The target is the ribonuclease P protein component from an Actinomycetes bacterium.

Target sequence: MLDRANRLVRGDDFRKIMRAGKKQSTSHLVGYRLIEEDHPKKFGFVVSKASGGAVKRNLLKRRLRSLVRKQLESFPTGSQVVLRTLPGSADLDFQQLSADFEKVCGLK

Starting nanobody, numbered sequentially along the chain: QVQLQESGGGLVQAGGSLRLTCALSERVGSDARLGWFRQPPGKEREFVASLKWSDGSTHYTDSVKGRFTISRDNAENTLYLQMNSLKTEDTAVYYCAAIVPDEGDEYFYRIYWGQGTQVTVSS

Modelled complex:
């Protein structure tokens, strides 16, 4: 489970990162990636209603948080990342979701 | 590592004008975006205006449209914010920001901040 200390909470922070971050998309995910010096690593998730019903959206958010947790050390110091889901993302299997996640986060 | 230095803040009456200046320590690349943010008393830092360095295109938060103008001078390596028709709710510390591709990780942008300049609008 992704630690609360690594979760974005404030709407102004989401807006900053989505405005300032480097954008990359797959057909199912959009990633916004920003580095700010001396900033703790923070991750936010925008799971739209177009992604599915409440059960599917909650599962999708949990899966994305798990992927971030597993790769946390691979992100640069100071990382601020927002992941936004697109239609159809809740229907991906784990391998497909993981591949999209790695692409939009710039993980190697 | 770009450094930013704001100037031009001060005390001004409502309806007045100020021009903020942001000097950049080094030239930025064509992919750079520059901007102004502000932090009102007791509130979080919020976006005001941005400018894409390559083509000069701009974006403004709704509350300043028609009153504030962001601009640049490439020769002086300087960003400006012209603030007209100032209101008391414009009172804040104003920060210049530079958003550039990160040198260590090409998949990220990096944001750099100035130290801030105080703008106080009295009624």
């Amino acid at each position: 489970m992704l630690d609360r200390a690594n979760r974005l909470v404030r709407g102004d922070d989401f807006r900053k990162i989505m405005r300032a971050g480097k954008k990359q998309s797959t057909s199912h995910l959009v990633g916004y990636r920003l580095i700010e010096e001396d900033h703790p690593k923070k991750f936010g998730f925008v799971v739209s209603k177009a992604s599915g019903g409440a059960v599917k959206r909650n599962l999708l958010k949990r899966r994305l948080r798990s992927l971030v947790r597993k790769q946390l050390e691979s992100f640069p110091t100071g990382s601020q990342v927002v992941l936004r889901t697109l239609p159809g993302s809740a229907d991906l299997d784990f391998q497909q979701l993981s591949a999209d996640f790695e692409k939009v986060c710039g993980l190697k | 590592q770009v450094q930013l230095q704001e100037s031009g803040g001060g005390l001004v009456q409502a309806g007045g004008s100020l021009r903020l200046t942001c000097a950049l320590s080094e030239r930025v690349g064509s992919d750079a975006r520059l901007g102004w943010f502000r932090q009102p008393p007791g509130k979080e830092r919020e976006f005001v205006a941005s400018l894409k360095w390559s083509d000069g295109s701009t974006h403004y938060t709704d509350s300043v449209k028609g009153r504030f103008t962001i601009s640049r001078d490439n020769a002086e390596n300087t960003l400006y914010l012209q603030m007209n028709s100032l209101k008391t709710e414009d009172t804040a510390v104003y920060y210049c920001a530079a958003i550039v591709p990160d040198e260590g990780d090409e998949y990220f942008y990096r944001i750099y901040w100035g130290q801030g300049t105080q703008v106080t609008v009295s009624s």

All structures and binding outcomes described here are computed predictions, not measurements.

## Trial 1: D102Q/D105E

Problem: With the starting nanobody as the reference, would the CDR3 swaps D102Q/D105E be worth keeping?

Solution: No, predicted binding declines. Binder Gln102 rests against target Ile35 as Asp102 does, while the longer Glu105 keeps Asp105's contact with target Pro76 and also reaches Ile35. Elsewhere, binder His59 loses its hydrogen bond to target Arg19. Neither swap can be blamed alone.

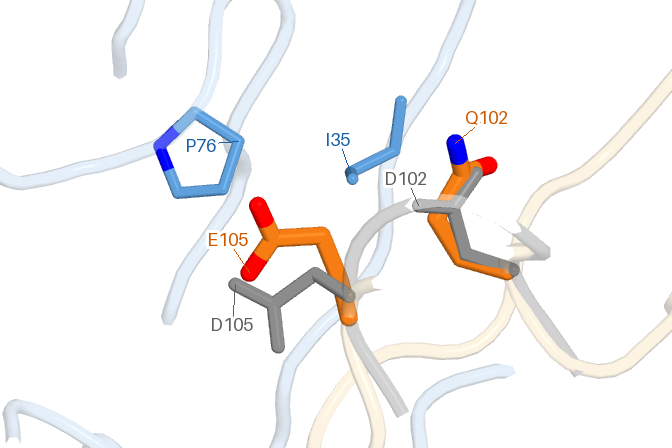
D102Q/D105E near target Ile35 and Pro76, with old side chains in gray, new ones in orange and target residues in blue. In every panel, a dashed line is a polar contact in that particular model; the description keeps to bonds found in a majority of the models.

## Trial 2: Y109L

Problem: What is the verdict on Y109L in CDR3?

Solution: Detrimental, as modelled. Like the tyrosine, binder Leu109 lies against target Gly21 and Lys22 and forms backbone hydrogen bonds with target Arg33 and Ile35. The bond from binder His59 to target Arg19 is lost. The local contacts do not explain the decline, though a broad ring may cover this surface better than leucine.

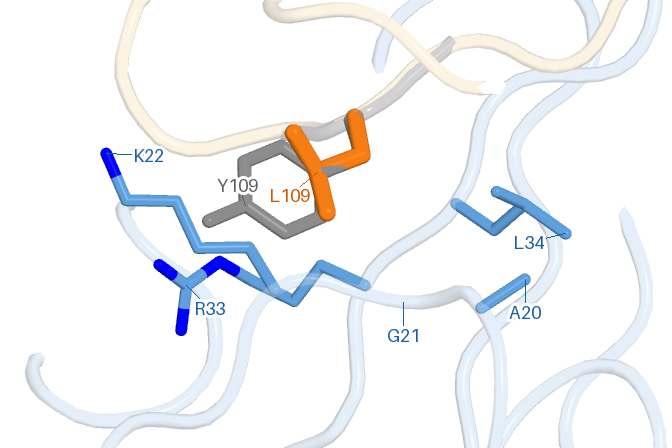
Y109L beside target Gly21, Lys22 and Arg33.

## Trial 3: F108V

Problem: Does F108V in CDR3 reduce the binder's predicted affinity?

Solution: Yes, it reduces it. Binder Phe108 nestles among target Arg33, Leu34, Ile35, Pro76 and Val81, and valine reaches only the first three. Binder Asp102, Asp105 and Glu106 also lose contacts. A new salt bridge from binder Asp105 to target Arg33 and a contact from binder Tyr107 to target Gln24 do not compensate. Valine is probably too small for this largely nonpolar pocket.

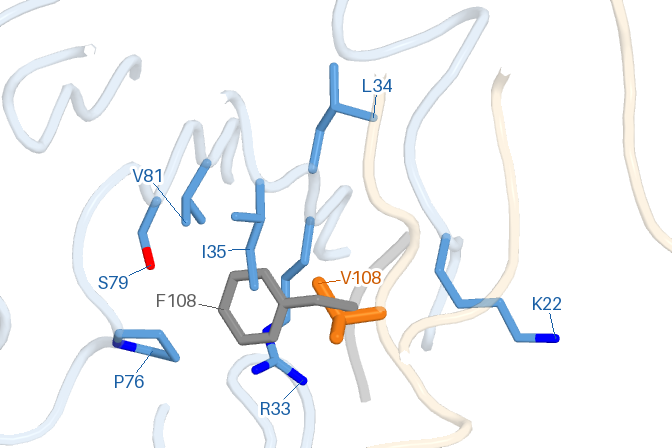
F108V among target Arg33, Leu34, Ile35, Pro76 and Val81.

## Trial 4: D102V/D105K

Problem: If D102V/D105K were adopted in CDR3, would it be worth keeping?

Solution: No, predicted binding declines sharply. In the reference, these two aspartates touch target Ile35 and Pro76. The variant cannot be placed reliably, so its contacts are unknown. Removing two negative charges and adding a positive one may suit this arginine- and lysine-rich target poorly, but the swaps' effects cannot be separated.

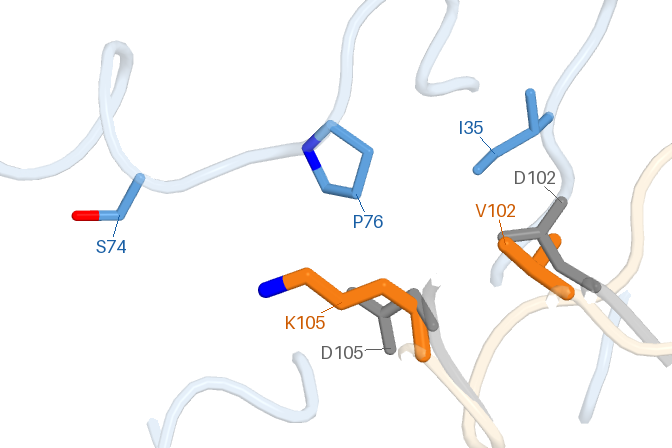
D102V/D105K with target Ile35, Ser74 and Pro76.

## Trial 5: F108E

Problem: What is the verdict on F108E?

Solution: Strongly detrimental in the prediction. No dependable binding arrangement emerges for the variant. Binder Phe108 normally sits against target Leu34, Ile35, Pro76 and Val81, and burying a carboxylate among those nonpolar residues would likely be costly, even with target Arg33 nearby.

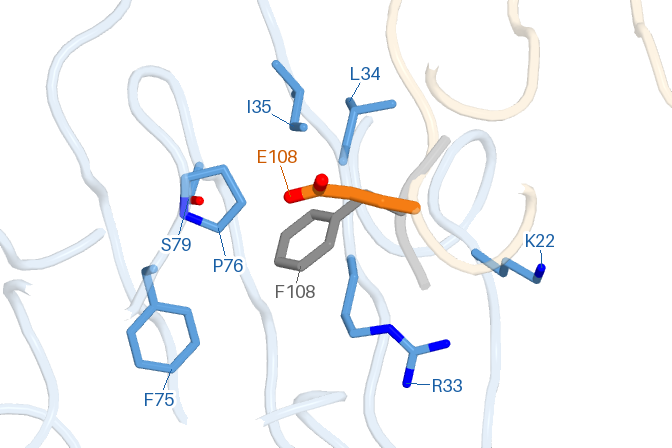
F108E laid onto the reference's pose, with target Arg33, Leu34, Ile35 and Pro76.

## Trial 6: I99L

Problem: Does I99L in CDR3 lower the expected affinity?

Solution: Yes, it lowers it. Both side chains touch target Ala20, and the only contact lost is the hydrogen bond between binder His59 and target Arg19. Leucine is the same size as isoleucine but branches farther from the backbone, so shape may matter here.

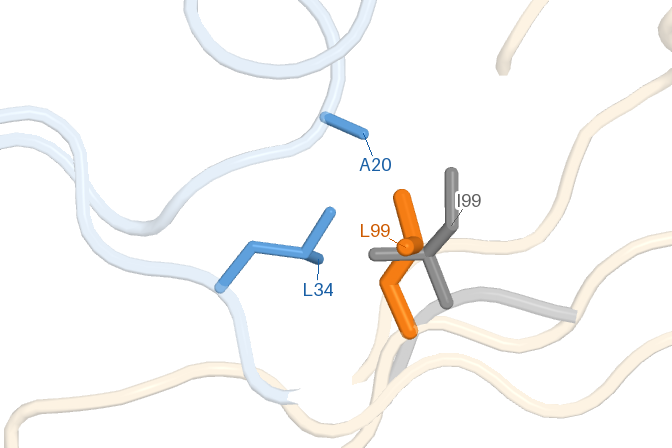
I99L next to target Ala20 and Leu34.

## Trial 7: D102E/Y107I

Problem: Would the CDR3 pair D102E/Y107I be worth adopting?

Solution: No, modelled binding falls steeply. Binder Glu102 still meets target Ile35. Binder Ile107 retains the backbone hydrogen bond to target Arg33 but loses the tyrosine's contact with target Gly106, and binder Asp105 parts from target Pro76. Isoleucine may lack the necessary reach, although D102E could also contribute.

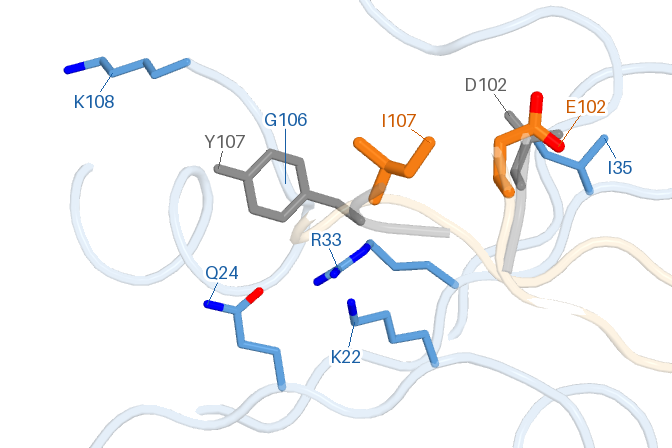
D102E/Y107I with target Arg33, Ile35 and Gly106.

## Trial 8: H59K/R110H

Problem: What is the verdict on H59K/R110H, in CDR2 and CDR3 respectively?

Solution: Highly detrimental to predicted binding. In the reference, binder His59 hydrogen-bonds to target Arg19 and binder Arg110 leans on target Ile35. The variant's placement is too uncertain to read contacts from. Lysine might repel Arg19, and histidine might cover Ile35 less well, but neither idea is tested alone.

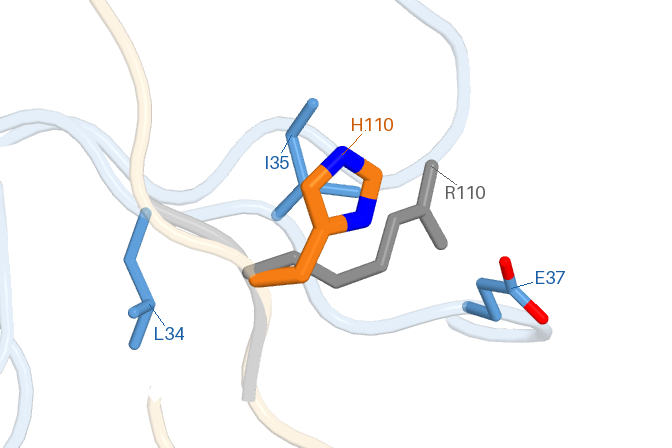
R110H near target Leu34, Ile35 and Glu37.

## Trial 9: I111L

Problem: Does I111L in CDR3 reduce the computed affinity?

Solution: Yes, it does. Either residue touches target Leu34 and Glu36 and pairs its backbone with that of target Ile35. These unchanged contacts leave the result unexplained. One possibility is that isoleucine's preference for an extended backbone helps the loop lie along the target strand.

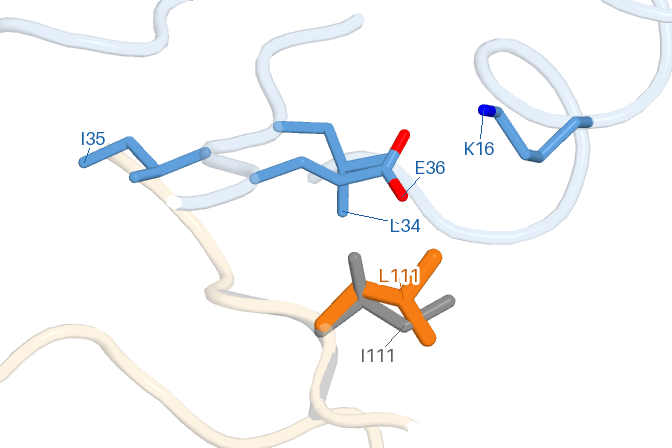
I111L alongside target Leu34, Ile35 and Glu36.

## Trial 10: I99F

Problem: If I99F were adopted, would it be worth keeping?

Solution: No, predicted binding is far poorer. Binder Ile99 sits against Ala20 on a target helix, whereas the phenylalanine variant yields no trustworthy complex. The ring may be too bulky. Together with I99L, this suggests that a hydrophobic side chain here also needs a particular shape.

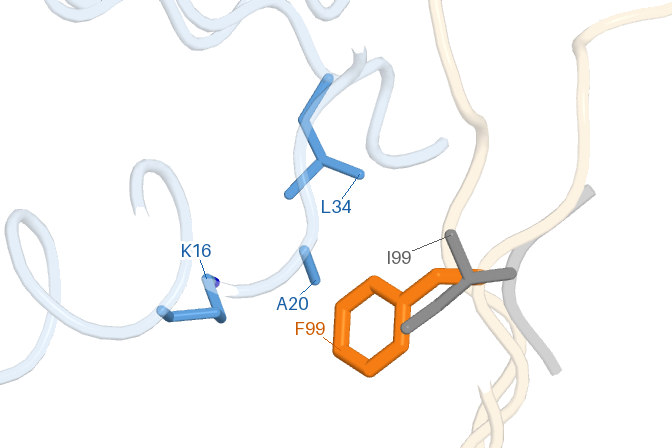
I99F with target Lys16, Ala20 and Leu34.

## Trial 11: D105N

Problem: What is the verdict on D105N?

Solution: Beneficial, as predicted, and this design becomes the reference. Binder Asn105 touches target Pro76 just as aspartate does. A neutral amide of similar size may be easier to hold against proline's nonpolar ring. Binder Glu44 also moves away from the like-charged target Asp12, though that change elsewhere may be incidental.

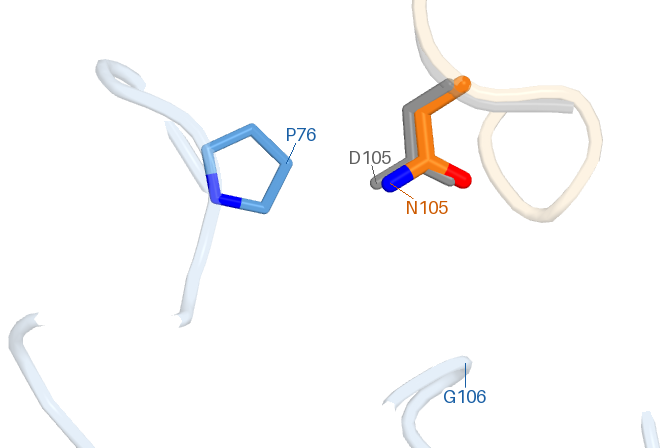
D105N with target Pro76 and Gly106.

## Trial 12: E106P/Y107Q

Problem: With D105N in place, does E106P/Y107Q in CDR3 reduce predicted affinity?

Solution: No, it raises it, and both swaps join the reference. Binder positions 106 and 107 keep their backbone hydrogen bonds to target Lys22 and Arg33, respectively. Gln107 preserves the tyrosine's contact with target Gly106 and adds a hydrogen bond to that residue's backbone. This bond may help, and proline may stiffen the loop, but the gain belongs to the pair.

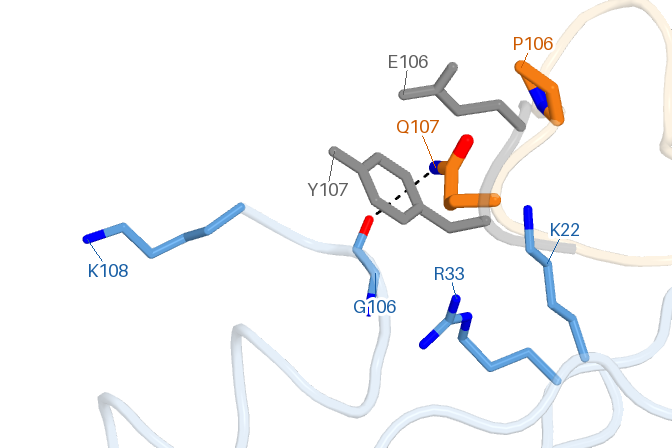
E106P/Y107Q near target Lys22, Arg33 and Gly106.

## Trial 13: R33K

Problem: Would R33K in the binder's CDR1 be worth keeping?

Solution: Not especially; predicted binding barely changes, so the reference stands. Binder Arg33 hydrogen-bonds to the backbones of target Arg19 and Ala20 and rests against Ala20. Lysine keeps only the bond to Arg19, which suggests that one positively charged donor is enough here.

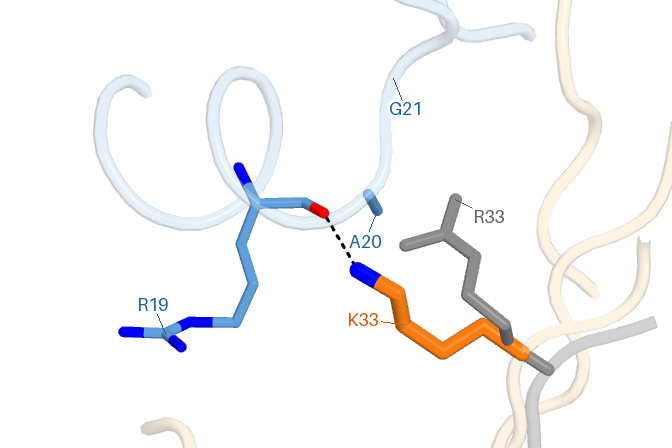
Binder swap R33K beside target Arg19, Ala20 and Gly21.

## Trial 14: W53V

Problem: What is the verdict on W53V in CDR2?

Solution: Neutral in the model, and the swap is not carried forward. Neither tryptophan nor valine makes a lasting contact with the target, which probably explains why so large a change in size matters so little.

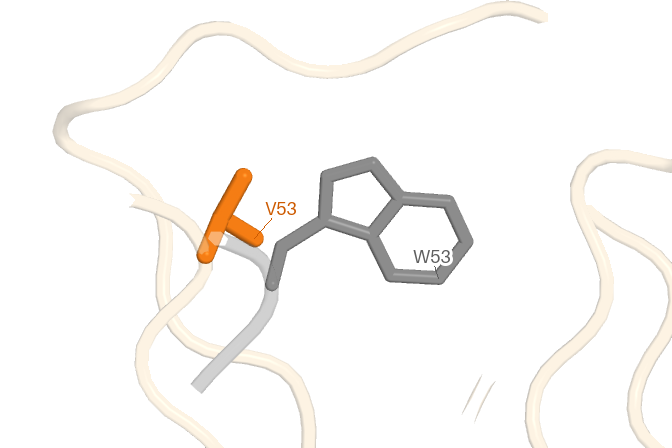
W53V, with no target residue near enough to be drawn.

## Trial 15: P106Q/I111W

Problem: Does P106Q/I111W reduce the binder's expected affinity?

Solution: Yes, it reduces it. Binder Gln106 keeps the backbone bond to target Lys22. Binder Trp111 retains isoleucine's contacts and adds target Lys16 and Ala20. However, binder Glu44, Phe47 and Asn105 lose their packing against target Arg10, Arg19 and Pro76, respectively. The large ring may shift the binder, or losing proline may loosen the loop; this trial cannot distinguish the two.

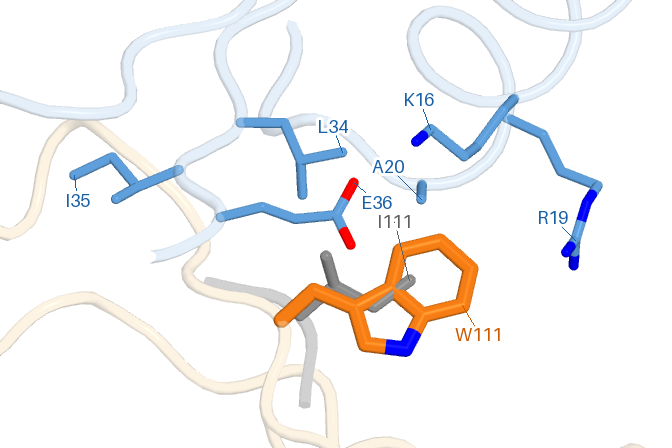
I111W among target Lys16, Ala20, Leu34 and Glu36.

## Trial 16: F108S

Problem: If F108S were adopted, would it be worth keeping?

Solution: No, computed binding declines. Binder Ser108 still meets target Arg33 and Ile35 but gives up Leu34, Pro76 and Val81. Binder Gln107 also loses its hydrogen bond to target Gly106. A small polar side chain presumably leaves much of the pocket empty.

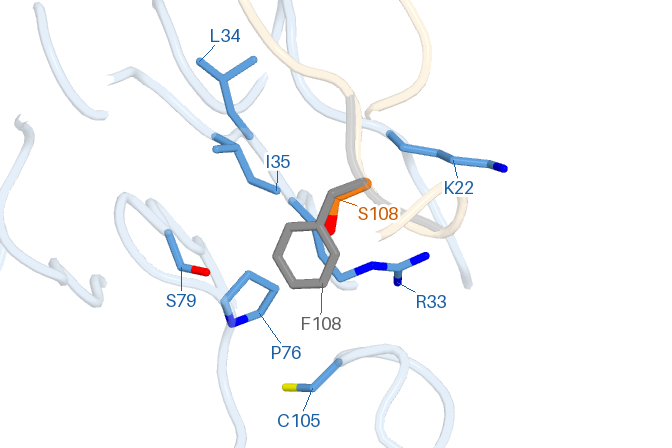
F108S with target Arg33, Leu34, Ile35 and Pro76.

## Trial 17: F108G

Problem: What is the verdict on F108G?

Solution: Severely detrimental, as modelled. Where phenylalanine fills the pocket, binder Gly108 only grazes target Lys22 and Arg33. Binder Asn105 picks up a contact with target Ile35, but binder Gln107 loses its bond to target Gly106. Glycine probably both vacates the pocket and makes the loop more flexible.

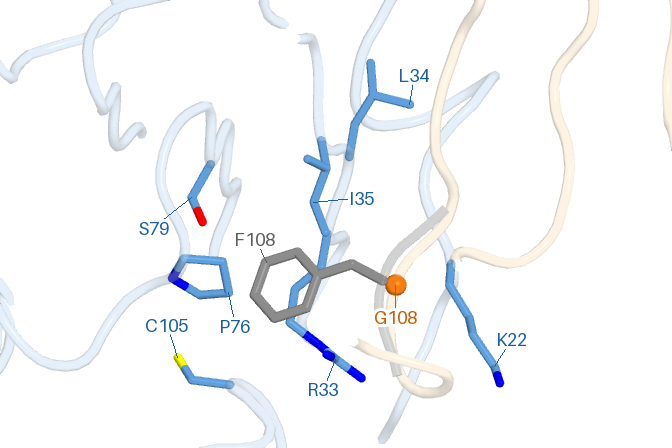
F108G with target Lys22, Arg33, Ile35 and Pro76.

## What this target wants

The best design is the reference from trial 12, carrying D105N/E106P/Y107Q. It is predicted to bind far better than the starting nanobody, and its interface is modelled with confidence.

Final sequence: QVQLQESGGGLVQAGGSLRLTCALSERVGSDARLGWFRQPPGKEREFVASLKWSDGSTHYTDSVKGRFTISRDNAENTLYLQMNSLKTEDTAVYYCAAIVPDEGNPQFYRIYWGQGTQVTVSS

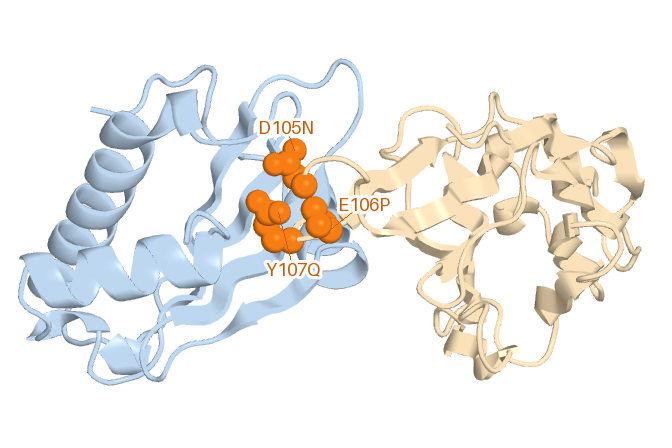
The whole final complex, with the target in pale blue, the binder in pale orange and the side chains changed from the start as orange spheres.

The predictions favor a CDR3 that lies along the target strand from Arg33 to Ile35, held by backbone hydrogen bonds from binder positions 107, 109 and 111. On the binder, they favor a large nonpolar ring at 108, where phenylalanine beats every replacement tried, tyrosine over leucine at 109, and isoleucine at 99 and 111. Nearby, they prefer neutral Asn105 against target Pro76, and the binder pair Pro106 and Gln107, whose amide reaches the backbone of target Gly106.

Around this core, binder framework residues Glu44, Phe47 and Trp113 meet target Arg10, Arg19 and Glu36, though no swap tests them. Binder position 33 tolerates lysine, and position 53 tolerates valine.

The predictions disfavor a small or acidic residue at binder position 108, leucine or phenylalanine at 99, and leucine at 111. They also weigh against D102Q/D105E and P106Q/I111W, and heavily against D102V/D105K, D102E/Y107I and H59K/R110H, each judged only as a pair.